The starting design was a nanobody (VHH) with no well-defined seat on its target, an ELM2 domain-containing protein from Alkaliphilus. All structures and effects on binding described here were computed, not measured.

Target sequence: MMELQLAKNKLVADNYTCVVVSKGVVCYTSVEKGIKPLMLPLMQDKNIFSNMVLADKIIGKAAALLVIYSGITKVYADTMSSEAKKIFEKNNVHYEYQVEVPYILNRDKTSICPIEKLVEKIDSPDDAYNEIKEFLIK

Starting nanobody: EVQLVESGGGLVQPGGSLRLSCVGSGRTDRISVMGWYRQAPGQEPEFLARIARNGSTSYADSVKGRFTISRDLAKSTVYLQMDYLKPEDTAVYYCNALVSGDPYIAWGQGTQVTVSS

The predicted pose of the binder on its target:
Amino acid sequence: MMELQLAKNKLVADNYTCVVVSKGVVCYTSVEKGIKPLMLPLMQDKNIFSNMVLADKIIGKAAALLVIYSGITKVYADTMSSEAKKIFEKNNVHYEYQVEVPYILNRDKTSICPIEKLVEKIDSPDDAYNEIKEFLIK
Amino acid sequence: EVQLVESGGGLVQPGGSLRLSCVGSGRTDRISVMGWYRQAPGQEPEFLARIARNGSTSYADSVKGRFTISRDLAKSTVYLQMDYLKPEDTAVYYCNALVSGDPYIAWGQGTQVTVSS
């Protein structure tokens, strides 16, 4: 509640892409775009964000599955996809957003984001993590 | 950049204690989480403990009750107190840090702990 507002305020005020808060403290920030802000720490330690709160500029299905995988309990997004909402509702994660969109697009807005396409038919948080990890390693 | 240097390893008898230190330098204001890991020869690295910026701690079940993570913010230092050491605790112990901003993981060089009669 107050932690989610802190994360949202920090995200907007300092133009971060990703902010994680725990117990009233900003614990992690990133300016890196895409899925890497969540994946790099999670590849180190699945539980690194457990019971923490996330604010992110864009949350699609891939990020939503990683939220479930990580044990983050509350999220805010400037832009949230319809599929992300469904994931959070199914898993009882508290979520807020500014704008809902049907799809997360690539940076050129010519097609669906590659990571979103990668997880399109995946519903398991563990499977999503593994597929995204393999994609990033190549 | 963040640099980490571990110290405090050494030879100790079973049942003994050691306190490891991990001193951070550079952009320590960007450190989000610090942790301790160990790796014995021929084994996979093992998570032991971590401490977040807000002071929250977490431990692996294998060391809970015997190991304690703590910190001194003024010195940018994280400690691992290890009690009731067993031969199975013999390993190289590593400190790491999750660094915010343009995120990455910083690792120390490691410090050897040997538990032997």

Numbering is sequential along each chain rather than by an antibody scheme. Each variant was made by mutating the parent sequence, meaning the best nanobody up to that point.

## Variant 1: R50→K

The predicted interaction between the target and the R50→K variant suffered. This CDR2 mutation kept the positive charge but gave up arginine's broad hydrogen-bonding group. Neither design had a reliable placement, so the loss could not be traced to a contact.

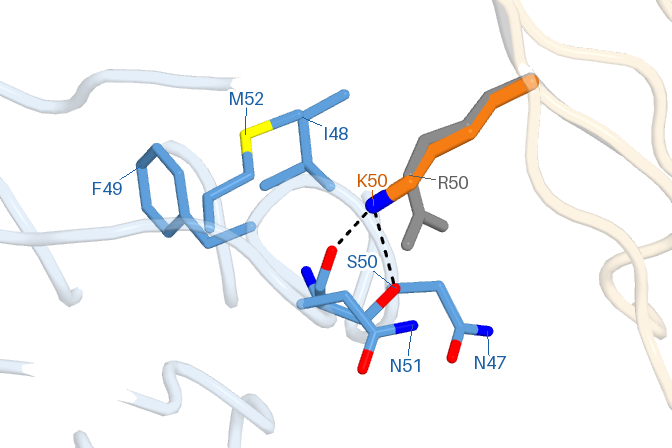
R50→K near target N47, S50 and M52, old binder overlaid on the new pose, with the old side chain gray, the new one orange and target residues blue. Dashes in these pictures mark polar contacts in a single prediction; the text goes by what most predictions agree on, which may be fewer bonds.

## Variant 2: V99→M/I105→L

With V99→M/I105→L, the binder's modelled hold on the target loosened. Both CDR3 mutations exchanged a β-branched hydrophobic side chain for a more flexible one. The binding mode remained uncertain, and their effects could not be separated.

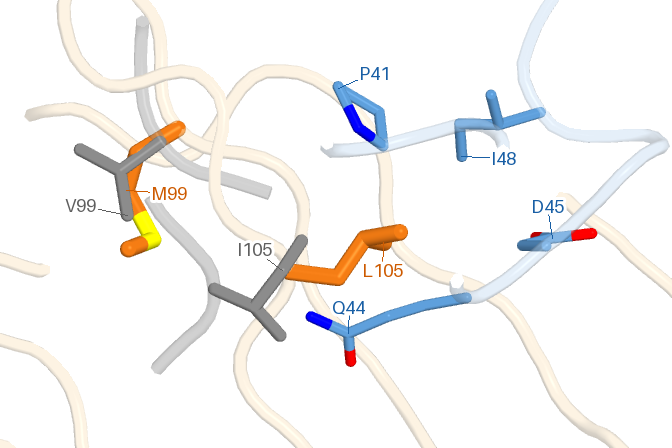
V99→M/I105→L with target P41, Q44, D45 and I48.

## Variant 3: S32→P/L98→H

Against the parent sequence, the S32→P/L98→H variant was predicted to bind more weakly. Proline restricted the CDR1 backbone, and histidine made a CDR3 position more polar. Again there was no dependable interface to explain the result.

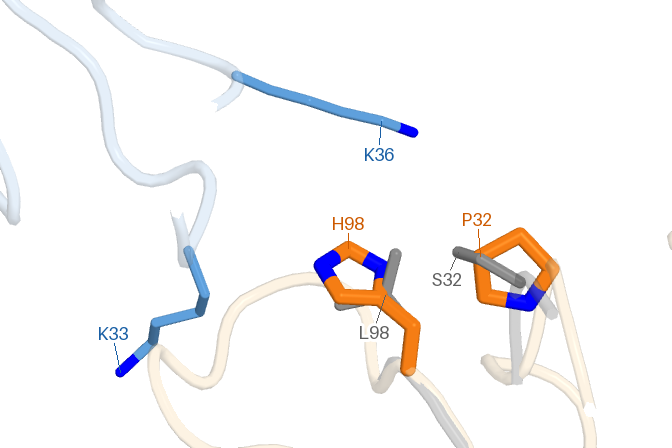
S32→P/L98→H near target K33 and K36, old binder overlaid on the new pose.

## Variant 4: A52→L

For A52→L, predicted binding to the target was far higher. The nanobody now adopted a defined pose, with L52 in CDR2 resting against the target's strand residues S22 and V25 and loop residue K23. Leucine reaches farther than alanine and probably supplied a hydrophobic anchor against the valine and the lysine's carbon chain. This variant became the parent sequence.

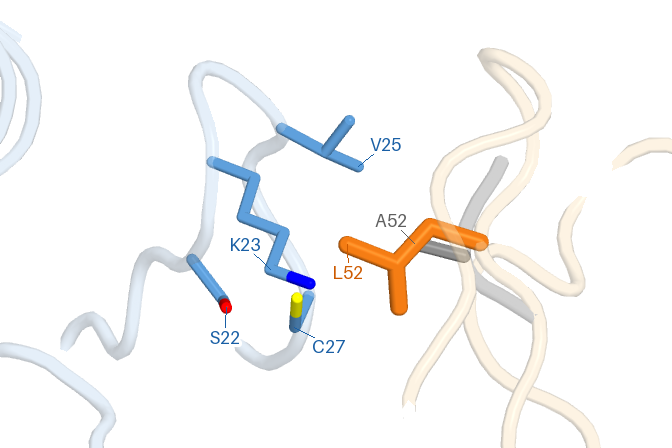
A52→L near target S22, K23, V25 and C27, old binder overlaid on the new pose.

## Variant 5: I105→L

The computed interaction between the target and the I105→L variant suffered greatly. Either side chain at this CDR3 position touched target P41, Q44, D45 and I48. Nearby, binder P103 lost its backbone hydrogen bond to target Q44, and binder Y104 left target L40, although binder G101 and W107 gained hydrogen bonds. Isoleucine's particular branching may help seat the loop against the target's helix.

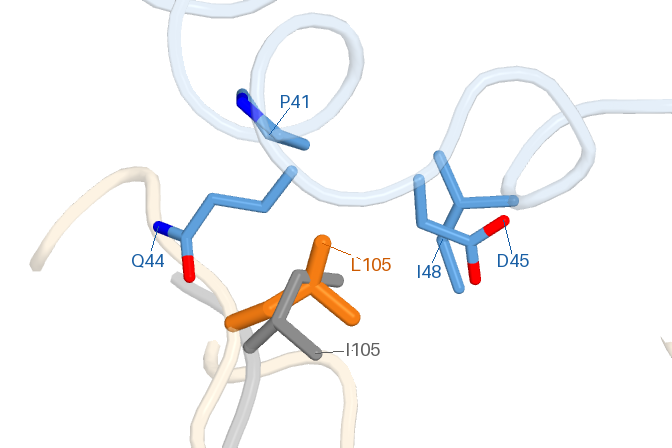
I105→L with target P41, Q44, D45 and I48.

## Variant 6: L52→S/P103→S

With L52→S/P103→S, the binder's predicted hold loosened sharply. Serine at 52 kept none of leucine's packing against target S22, K23 and V25. In CDR3, position 103 traded a backbone hydrogen bond to target Q44 for bonds to target Y28 and S30. Loss of the hydrophobic anchor was a plausible cause, though either mutation could have contributed.

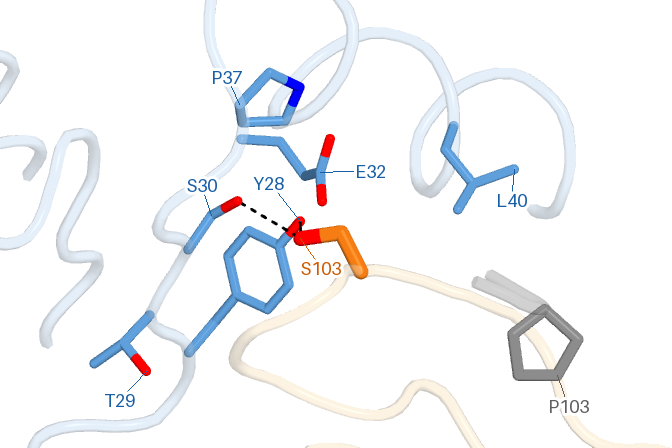
P103→S near target Y28, S30 and L40, old binder overlaid on the new pose.

## Variant 7: I105→N

Compared with the parent sequence, the I105→N variant was expected to bind far more weakly. Isoleucine had lain against target P41, Q44, D45 and I48; with asparagine, the nanobody could no longer be placed reliably. A polar amide was probably a poor partner for the nonpolar proline and isoleucine in that patch.

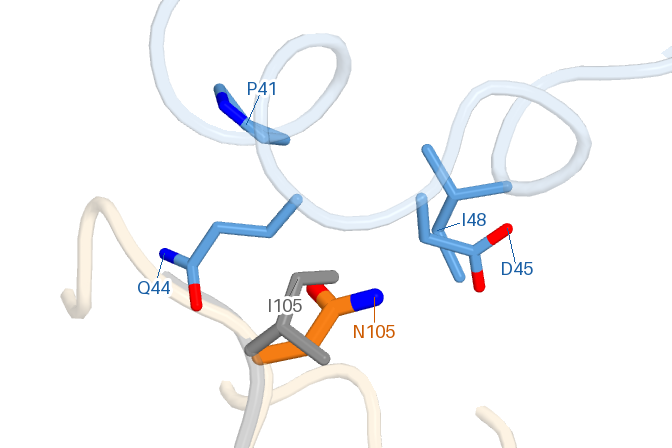
I105→N overlaid on the parent's pose, near target P41, Q44, D45 and I48.

## Variant 8: R30→D/S100→P

For R30→D/S100→P, computed binding was about steady. CDR1 position 30 made no lasting contact with either charge. In CDR3, proline gave up serine's packing and hydrogen bonds with target T29. Binder L52 and L98 also lost some packing, while W107 gained a hydrogen bond to the target's Q44 backbone, perhaps in compensation. The parent sequence was retained.

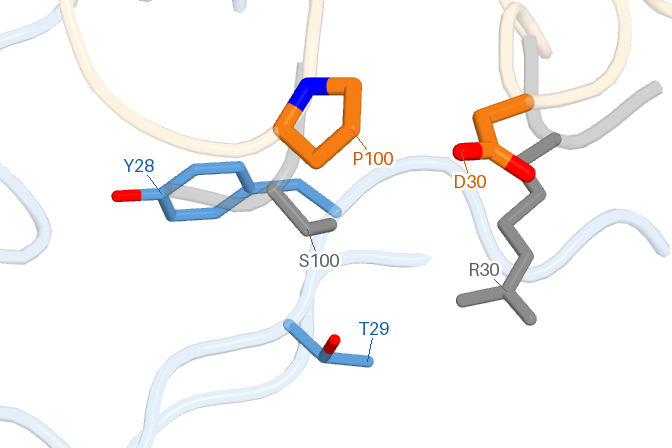
R30→D/S100→P with target Y28 and T29.

## Variant 9: L52→N/S56→I

The modelled interaction between the target and the L52→N/S56→I variant suffered badly. Both original CDR2 residues had touched target K23, with leucine also covering target S22 and V25. The variant had no settled pose. That fitted a need for leucine's nonpolar surface at 52, but the extra bulk at 56 might also have interfered.

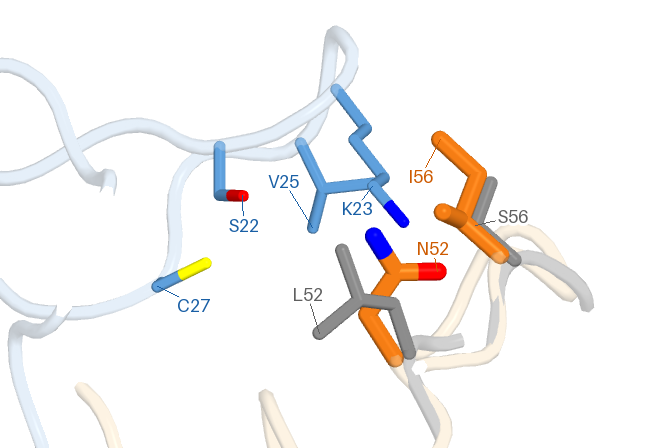
L52→N/S56→I overlaid on the parent's pose, near target S22, K23 and V25.

## Variant 10: R53→Y

With R53→Y, the binder's predicted grip loosened greatly. The CDR2 arginine had made no consistent contact, whereas tyrosine leaned on target V25. Over in CDR3, P103 lost its backbone hydrogen bond to target Q44. The new local contact may have shifted the fit elsewhere, though the contacts hardly explained so large a drop.

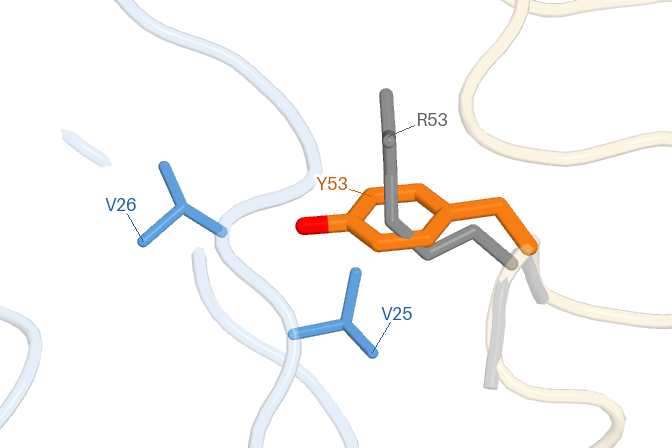
R53→Y with target V25 and V26.

## Variant 11: G101→H/I105→L

The G101→H/I105→L variant was predicted to bind much more weakly than the parent sequence. In CDR3, G101 had only grazed target T29, while I105 had sat against target P41, Q44, D45 and I48. The new pose was uncertain. Because I105→L had been very costly alone, this result said little about histidine.

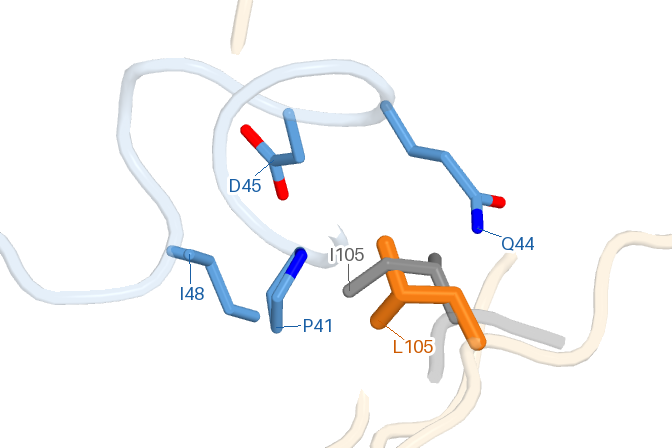
I105→L with target residues P41, Q44, D45 and I48.

## Variant 12: L52→W/S100→W

For L52→W/S100→W, expected binding was far lower. Tryptophans replaced both the leucine against target S22, K23 and V25 and the serine bonded to target T29, and no clear binding mode survived. The large rings probably did not fit at one or both sites.

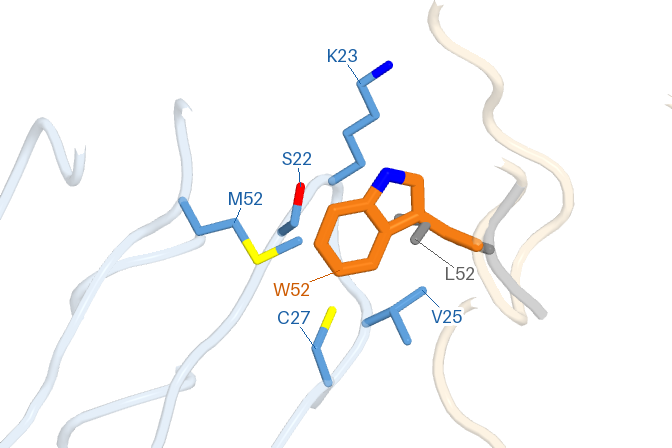
L52→W overlaid on the parent's pose, near target S22, K23, V25 and M52.

## Variant 13: S32→I

The predicted interaction between the target and the S32→I variant suffered heavily. In CDR1, serine's hydrogen bond to the target's V26 backbone gave way to packing against target C27. Binder S100 also lost its packing and a hydrogen bond with target T29. The exposed strand backbone seemed to suit a small hydroxyl better than a bulky hydrocarbon.

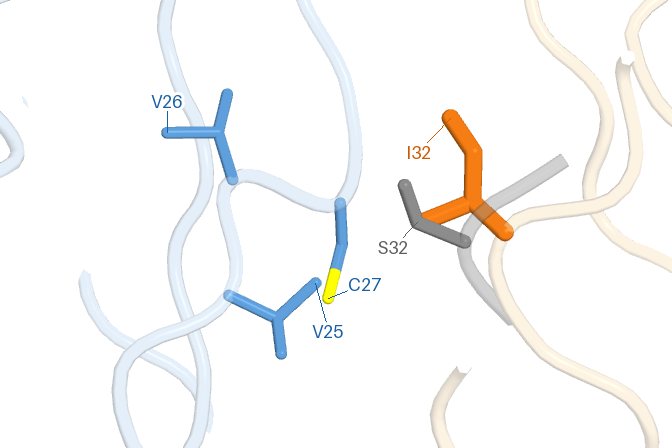
S32→I with target V25, V26 and C27.

## Variant 14: V33→I

With V33→I, the binder's computed hold loosened sharply. The larger CDR1 side chain kept its contact with target C27 and reached target M52. Other contacts rearranged: some formed, but binder L52 left target V25, and binder F47 left target N47. One extra carbon may have been enough to displace its neighbors in a snug region.

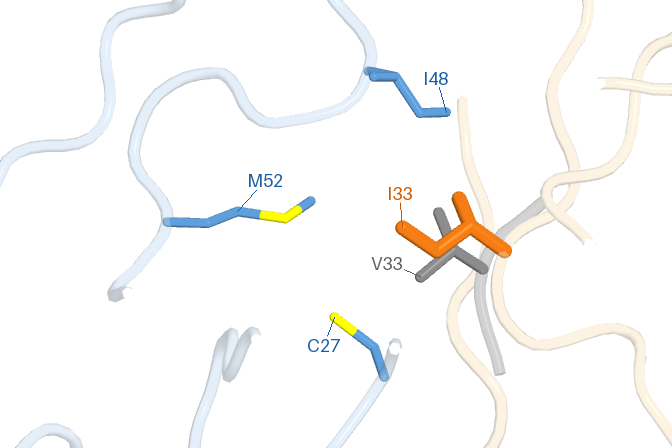
V33→I with target C27, I48 and M52.

## Variant 15: S58→D/S100→P

Against the parent sequence, the S58→D/S100→P variant was predicted to bind more tightly. In CDR2, serine had only brushed target K23, whereas aspartate formed a salt bridge with it. P100 lacked serine's hydroxyl but hydrogen-bonded to target T29 through its backbone and lay against target C27 and Y28. Binder R50 also gained a hydrogen bond to target S50.

S100→P had brought no gain alongside R30→D, which suggested that the charge pair mattered. However, proline made different contacts here, and neither mutation was tried alone. Both were carried into the new parent sequence.

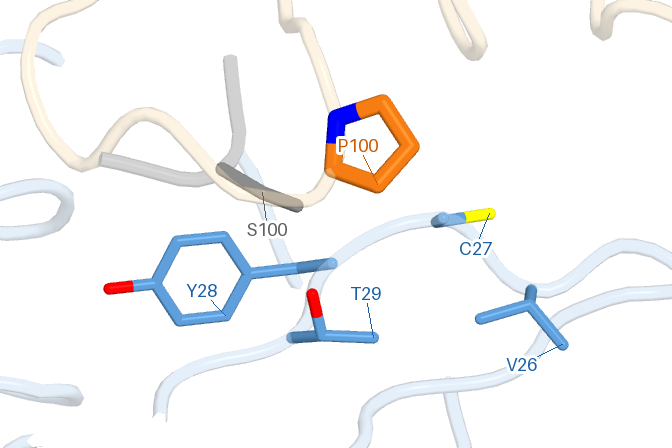
S100→P with target V26, C27, Y28 and T29.

## Variant 16: L52→E/P103→F

For L52→E/P103→F, modelled binding was much lower. L52 had covered target S22, V25 and C27, while P103 had nestled against target Y28, L40 and P41. The variant lacked a trustworthy pose. A charge on a largely nonpolar patch, a bulky ring replacing the compact proline, or both could have been responsible.

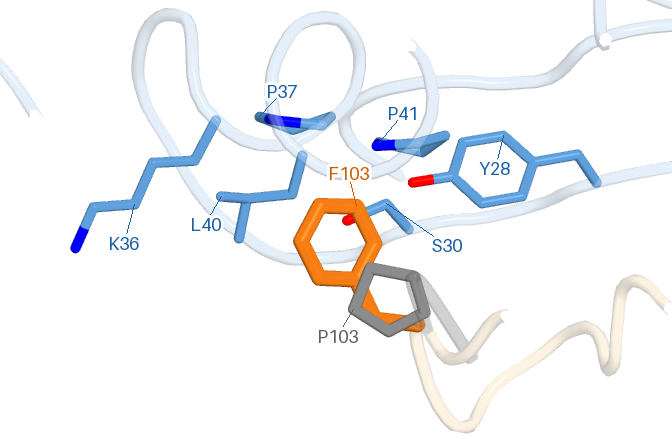
P103→F with target Y28, L40 and P41.

## Variant 17: P100→R/Y104→F

The computed interaction between the target and the P100→R/Y104→F variant suffered severely. Arginine merely skimmed target V26 and C27, losing proline's packing and its bonds to target T29. Position 104, previously in faint contact with target L40 and Q44, now met target Y28. Binder P103 and I105 both lost backbone hydrogen bonds to target Q44, suggesting that the mutated CDR3 had shifted.

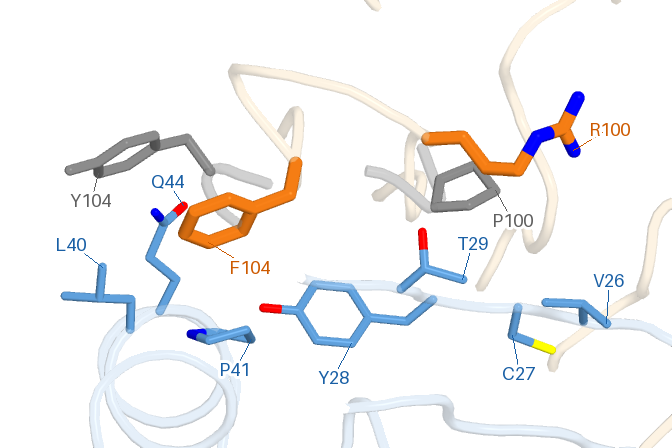
P100→R/Y104→F with target C27, Y28, T29, L40 and Q44.

## Variant 18: G101→M

With G101→M, the binder's predicted hold loosened. Glycine had grazed target T29, and methionine added only glancing contacts with target K10, Y16 and V26. Meanwhile, binder P103 lost its contacts with target L40, P41 and Q44. Glycine may have allowed a CDR3 turn that a larger residue disturbed.

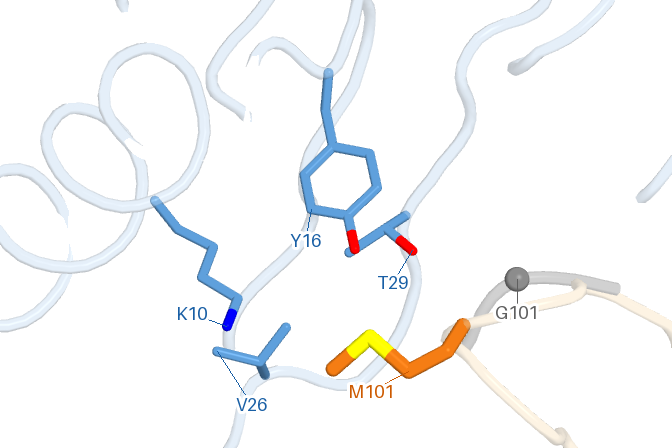
G101→M with target K10, Y16, V26 and T29.

## What the target wants from a binder

The best design was variant 15, carrying A52→L/S58→D/S100→P. It was predicted to bind far better than the starting nanobody, with a confidently modelled interface.

Final sequence: EVQLVESGGGLVQPGGSLRLSCVGSGRTDRISVMGWYRQAPGQEPEFLARILRNGSTDYADSVKGRFTISRDLAKSTVYLQMDYLKPEDTAVYYCNALVPGDPYIAWGQGTQVTVSS

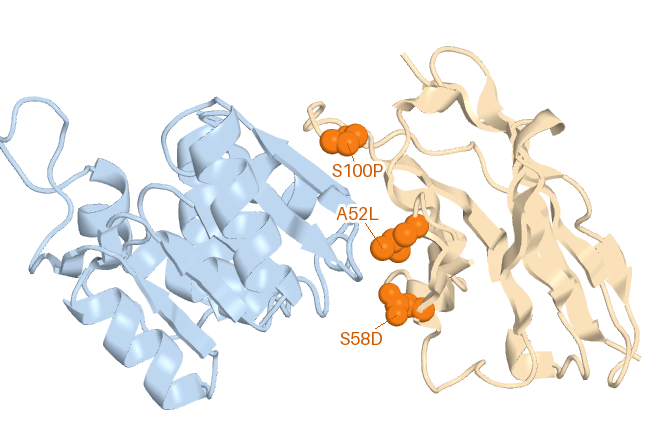
The final complex, with the target pale blue, the binder pale orange and the A52→L/S58→D/S100→P side chains as orange spheres.

On the target's strands and adjoining loop, the predictions favored leucine at binder position 52, against target S22, V25 and C27. This was the only gain isolated to one mutation. They also favored a small hydrogen-bonding serine at binder position 32 and a compact valine at 33. Binder D58 and P100 were favored as a pair, the acid meeting target K23 and the proline lying along target C27 to T29.

Near the target's helix, the predictions favored a CDR3 that kept glycine at 101, proline at 103 and isoleucine at 105, the latter two combining hydrophobic packing with backbone hydrogen bonds to target Q44. In support, binder Y37, N96 and W107 met target D45, binder F47 and R50 engaged the target loop around N47, and binder L98 touched target Y28 and I48.

The predictions argued against extra bulk at binder positions 32, 33 and 101, tyrosine at 53, and leucine or asparagine at 105. Polar, charged or very large residues at 52 and large ones at 100 also fared poorly, though always alongside another mutation. Several disfavored variants gained contacts, so any new contact should be weighed against those it displaces.